# Nanobody designs against a Veg family protein

Target, a Veg family protein from Bacillota: MGKSNITDIRQHLEGHVGNKVQISANKGRKRIVLQEGVLESTYPCVFMVRVKEDRGSYEHQVTYMYSDVLTEDVVIEFV

Starting nanobody, numbered sequentially along the chain: QVQLVESGGGLVQAGGSLRLSCAASGSTSSIVRMGWYRQAPGKQRELVAVILSDGTTAYADSVEGRSTISSDNAKNTVYLQLSSLKPEDTAVYYCNANIPDPNNPFGKKNYWGQGTQVTVSS

All structures and binding changes here were predicted by computation, not measured.

## N98T and K108N

In the binder's CDR3, Asn98 grazed target Thr63, and Lys108 made a backbone-to-backbone hydrogen bond with it. With N98T and K108N, the binder was expected to bind far less tightly. No reliable pose emerged to explain why, and the starting design remained the current lead.

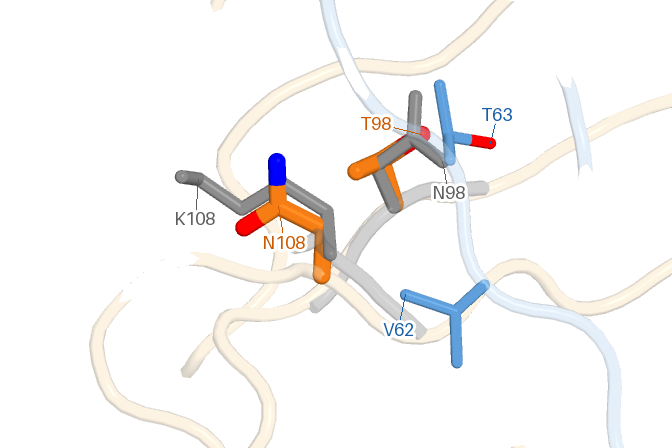
K108N and N98T, overlaid on the earlier pose near target Val62 and Thr63, with old side chains gray, new ones orange and target residues blue. Dashes in these pictures mark polar contacts in a single prediction; some don't hold up in repeat predictions, and the text doesn't count them.

## N103R and K108L

CDR3's Asn103 brushed target Leu34, while Lys108 held the backbone bond to target Thr63. There was reason to expect stronger binding from N103R and K108L, and this design became the current lead. Arg103 formed a salt bridge with target Glu53, Leu108 kept the backbone bond, and binder Asn98 gained a hydrogen bond to Thr63. Charge pairing or a better-seated loop may have helped.

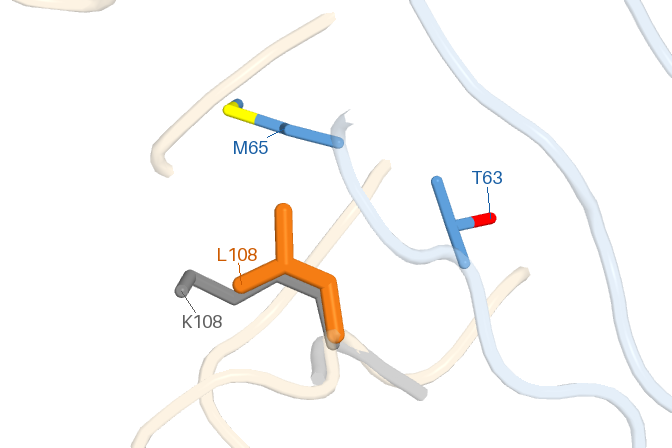
K108L beside target Thr63 and Met65.

## F106Y and G107W

CDR3's Phe106 nestled among target Ala25, Tyr64, Asp68, Asp73 and Val74; Gly107 skimmed the target's Val62–Tyr64 strand. With F106Y and G107W, the modelled binder might well bind far less avidly. Tyr106 hydrogen-bonded to Asp73 but left Ala25 and Tyr64, and binder Asn104 lost its bond to Tyr64. Trp107 met target Gln35 and Val62, but its bulk may have displaced the loop.

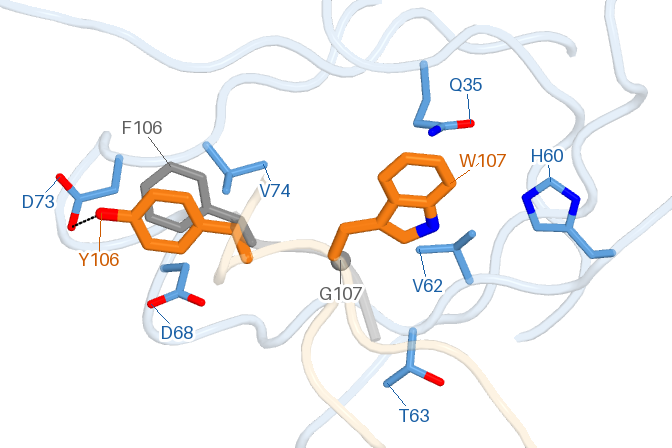
F106Y and G107W with target Gln35, Val62, Asp68, Asp73 and Val74.

## F106L and N110S

Phe106 occupied its pocket, while CDR3's Asn110 lay against target Met48 and hydrogen-bonded to target Gln61 and Thr63. I called F106L with N110S a loser for predicted binding. The pose shifted: Leu106 reached only target Leu34, Asp73 and Val74, and Ser110 held Gln61 alone. Both smaller side chains seemed to leave useful surface uncovered.

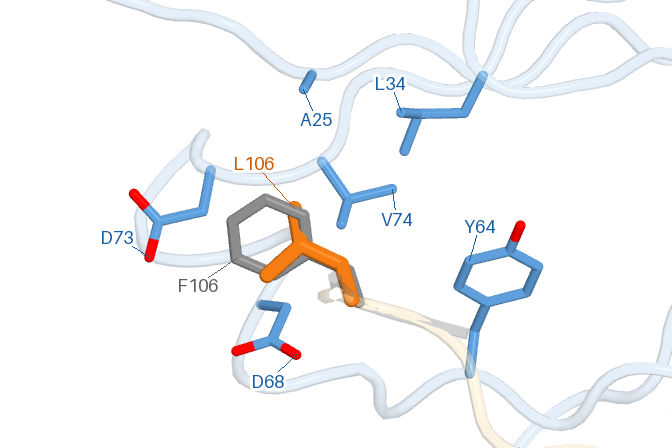
F106L among target Ala25, Leu34, Tyr64, Asp68, Asp73 and Val74.

## N98S and L108V

Binder Asn98 and the Leu108 backbone both hydrogen-bonded to target Thr63. N98S and L108V probably impaired binding severely, the prediction indicated. Val108 kept the backbone bond, but Ser98 lost its hold, perhaps being too short. Contacts with target Pro44, Val46 and Met48 also disappeared, suggesting wider loosening.

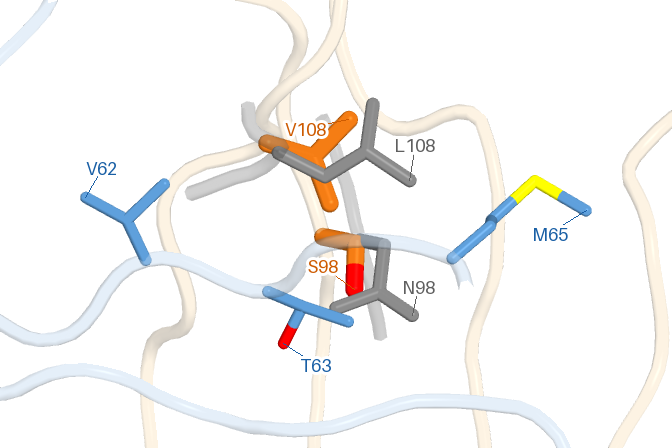
L108V and N98S near target Val62, Thr63 and Met65.

## N104Y and N110S

CDR3's Asn104 rested on target Leu34 and hydrogen-bonded to target Tyr64; Asn110 spanned target Met48, Gln61 and Thr63. With N104Y and N110S, the binder was expected to bind less tightly. Tyr104 reached target Gln35, Val51, His60 and Val62 and bonded to Glu53, while Ser110 kept only Thr63. Binder Phe106 slipped from Ala25 and Tyr64, so the new contacts apparently cost more than they returned.

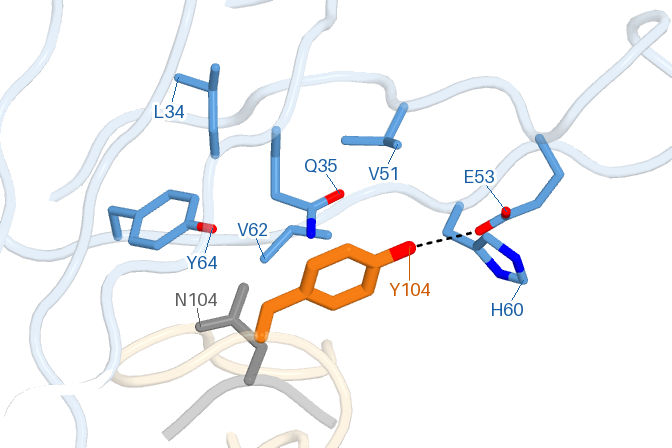
N104Y with target Leu34, Gln35, Val51, Glu53, His60, Val62 and Tyr64.

## N104Y and G107F

Binder Asn104 bonded to target Tyr64, and Gly107 lay lightly along the same strand. There was reason to expect much weaker binding from N104Y and G107F. The complex could not be modelled reliably, though added rings could plausibly crowd this turn.

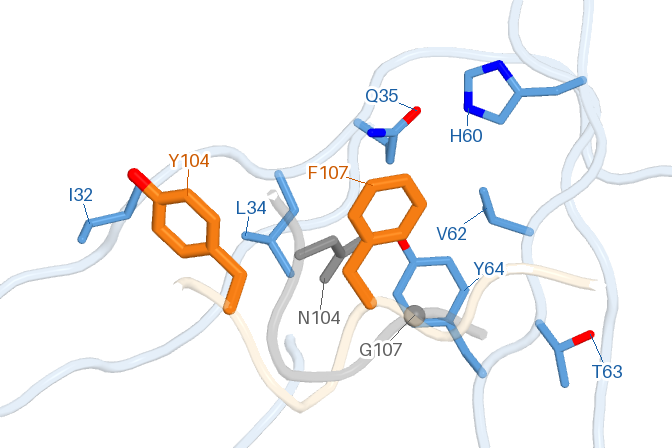
G107F and N104Y near target Leu34, Gln35, Val62 and Tyr64.

## L108P and K109S

Binder Leu108 paired its backbone with target Thr63, and CDR3's Lys109 grazed target Gln61. With L108P and K109S, the modelled binder might well bind far less avidly. No trustworthy pose resulted. Proline lacks a backbone NH and restricts the chain, which could have broken the pairing.

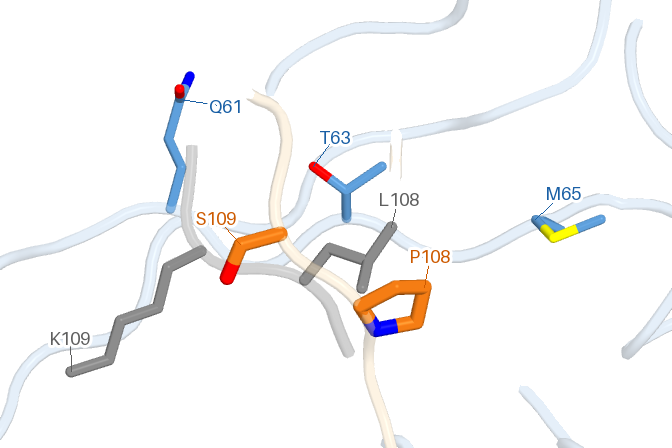
L108P and K109S near target Gln61, Thr63 and Met65.

## F106I and K109Y

Binder Phe106 filled the pocket beside target Tyr64, while Lys109 hardly reached target Gln61. I called F106I with K109Y a heavy loser for predicted binding. Tyr109 settled against target His60, but Ile106 retained only Asp73 and Val74. A short, branched side chain seemed a poor substitute for the flat ring.

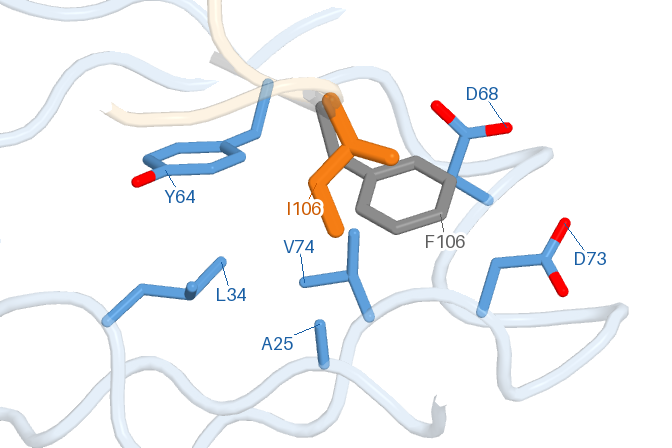
F106I among target Ala25, Leu34, Tyr64, Asp68, Asp73 and Val74.

## A58V and K109Y

Ala58, in the binder's CDR2, had no consistent target contact, and Lys109 only brushed target Gln61. A58V and K109Y probably improved binding, by the prediction, and this design became the current lead. Val58 stayed clear of the target, while Tyr109 again met target His60, a plausible ring-to-ring gain. This pointed to F106I as the previous design's liability.

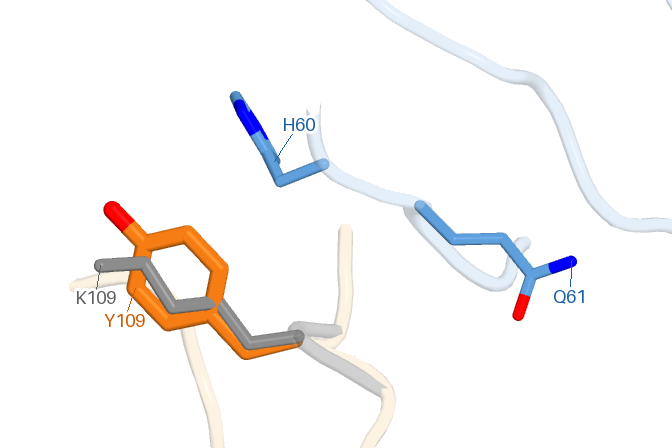
K109Y beside target His60 and Gln61.

## L108Y and Y109K

Binder Leu108 held the backbone of target Thr63, and Tyr109 leaned on target His60. With L108Y and Y109K, the binder was expected to bind less tightly. The backbone bond survived, but Lys109 only grazed His60 and Gln61. Binder Asn98 lost its bond to Thr63 and Arg33 left target Val46, so either swap may have unsettled the fit.

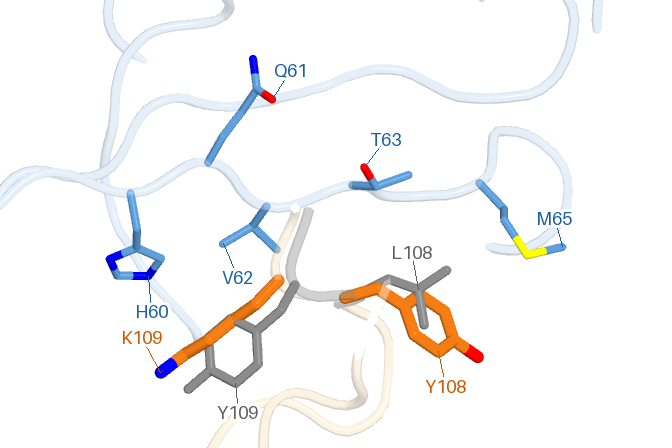
L108Y and Y109K along target His60 to Thr63 and Met65.

## R33L and N110K

CDR1's Arg33 lay against target Val46, and Asn110 bonded to target Gln61 and Thr63. There was reason to expect much weaker binding from R33L and N110K. No dependable pose was found. Lysine cannot both donate and accept side-chain hydrogen bonds as asparagine does, a possible cause.

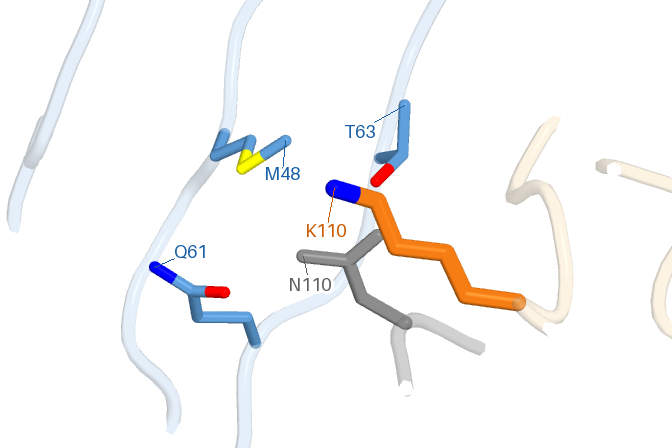
N110K near target Met48, Gln61 and Thr63.

## R103W and L108F

Binder Arg103 no longer held a consistent target contact in the current lead; Leu108 still paired with target Thr63. With R103W and L108F, the modelled binder might well bind less avidly. Trp103 found no partner, and Phe108 kept the pairing and pressed against Thr63. As with Tyr108, binder Asn98 lost its bond to Thr63, hinting that rings here disturbed it.

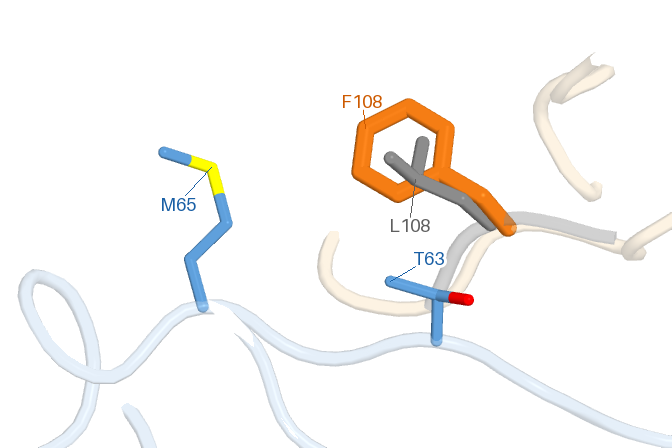
L108F beside target Thr63 and Met65.

## F106Y and Y109Q

Binder Phe106 sat in its pocket, here including target Leu34, and Tyr109 touched target His60. I called F106Y with Y109Q roughly neutral for predicted binding, and the current lead stayed. Tyr106 kept every pocket contact, while Gln109 merely brushed target Gln61. The His60 contact therefore looked dispensable, and G107W the likelier cause of the earlier loss with Tyr106.

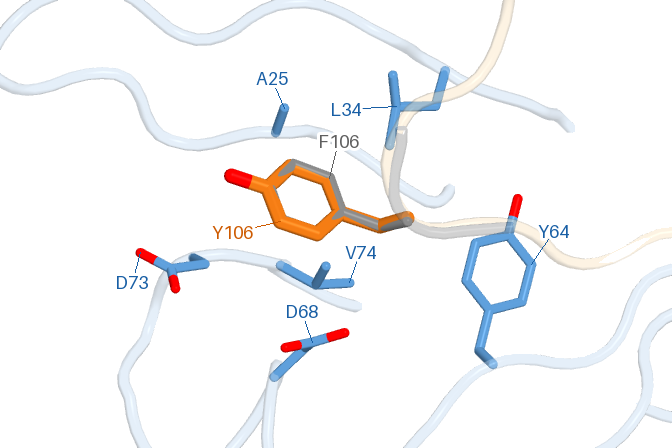
F106Y among target Ala25, Leu34, Tyr64, Asp68, Asp73 and Val74.

## R33I and D101I

Binder Arg33 rested on target Val46, and CDR3's Asp101 had no lasting target contact. R33I and D101I probably improved binding, by the prediction, making this design the current lead. Ile33 met target Met65, Ile101 met target Val62, and binder Leu47 and Val58 reached target Tyr43 and Cys45, respectively. Replacing charges with nonpolar contacts apparently outweighed the loss of Asn110's backbone bond to target Gln61.

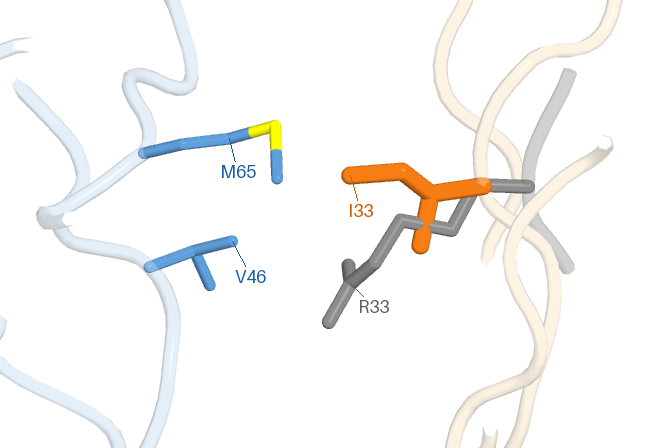
R33I with target Val46 and Met65.

## F106D and L108D

Binder Phe106 occupied its pocket, and Leu108 lay against and bonded to target Thr63. With F106D and L108D, the binder was expected to bind far less tightly. The pose changed, and neither aspartate engaged the target. Burying charge is costly, and target Asp68 and Asp73 would likely repel Asp106.

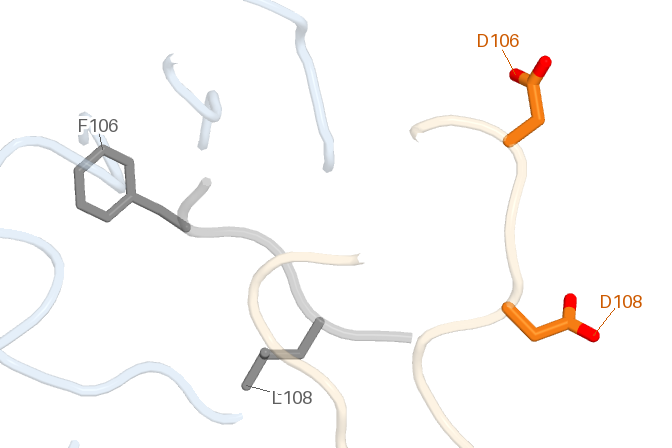
F106D and L108D, with the old binder overlaid on the new pose and no target residue close enough to draw.

## N104F and G107W

Binder Asn104 touched target Leu34 and bonded to target Tyr64, while Gly107 skimmed the strand. There was reason to expect much weaker binding from N104F and G107W. Phe104 kept only Leu34; Trp107 contacted target Leu34, Gln35 and Val62 and bonded to Tyr64. Binder Phe106 lost Ala25 and Tyr64, and Asn110 its bond to target Gln61, again suggesting that bulk displaced the loop.

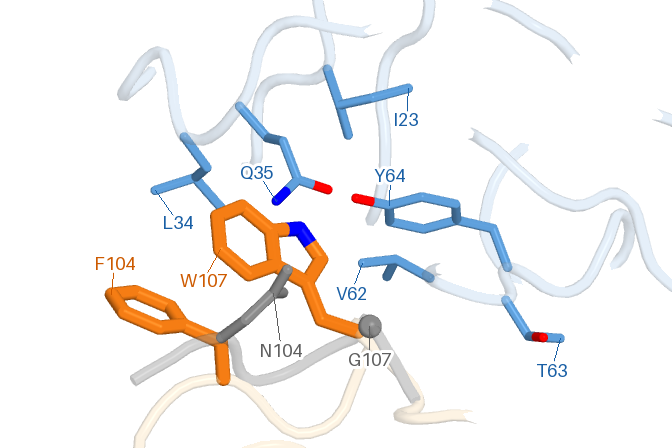
G107W and N104F near target Leu34, Gln35, Val62 and Tyr64.

## What the target wants from a binder

The best design carried R33I, A58V, D101I, N103R, K108L and K109Y, and was predicted to bind far better than the start, with a confidently modelled interface.

Final sequence: QVQLVESGGGLVQAGGSLRLSCAASGSTSSIVIMGWYRQAPGKQRELVAVILSDGTTVYADSVEGRSTISSDNAKNTVYLQLSSLKPEDTAVYYCNANIPIPRNPFGLYNYWGQGTQVTVSS

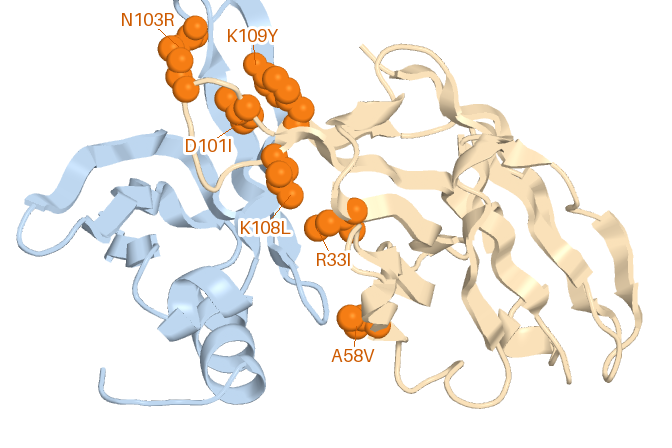
The final complex, with the target pale blue, the binder pale orange and side chains changed from the start as orange spheres.

The predictions favored a CDR3 laid along the target's His60–Met65 strand. Binder position 106 suited an aromatic ring, Phe or Tyr, among target Ala25, Tyr64, Asp68, Asp73 and Val74. Asparagines at binder 98, 104 and 110 supplied hydrogen bonds to target Thr63, Tyr64 and Gln61, while Leu108 maintained the backbone pairing with Thr63 and Gly107 appeared to leave the loop room to settle.

Around this core, the predictions favored nonpolar side chains: binder Ile33 against target Met65, Ile101 against Val62, and Val58 against Cys45. Framework residues Tyr37, Leu47 and Trp112 together covered target Tyr43, Pro44 and Met48. Binder Tyr109 against target His60 looked useful but optional.

The predictions disfavored designs with rings at binder 104, 107 or 108, aliphatic or acidic residues at 106, proline or aspartate at 108, or replacements for Asn98 or Asn110. Because swaps came in pairs, these individual preferences remained inferences. New contacts seemed to count for little when they pulled the ring at 106 away from target Ala25 and Tyr64.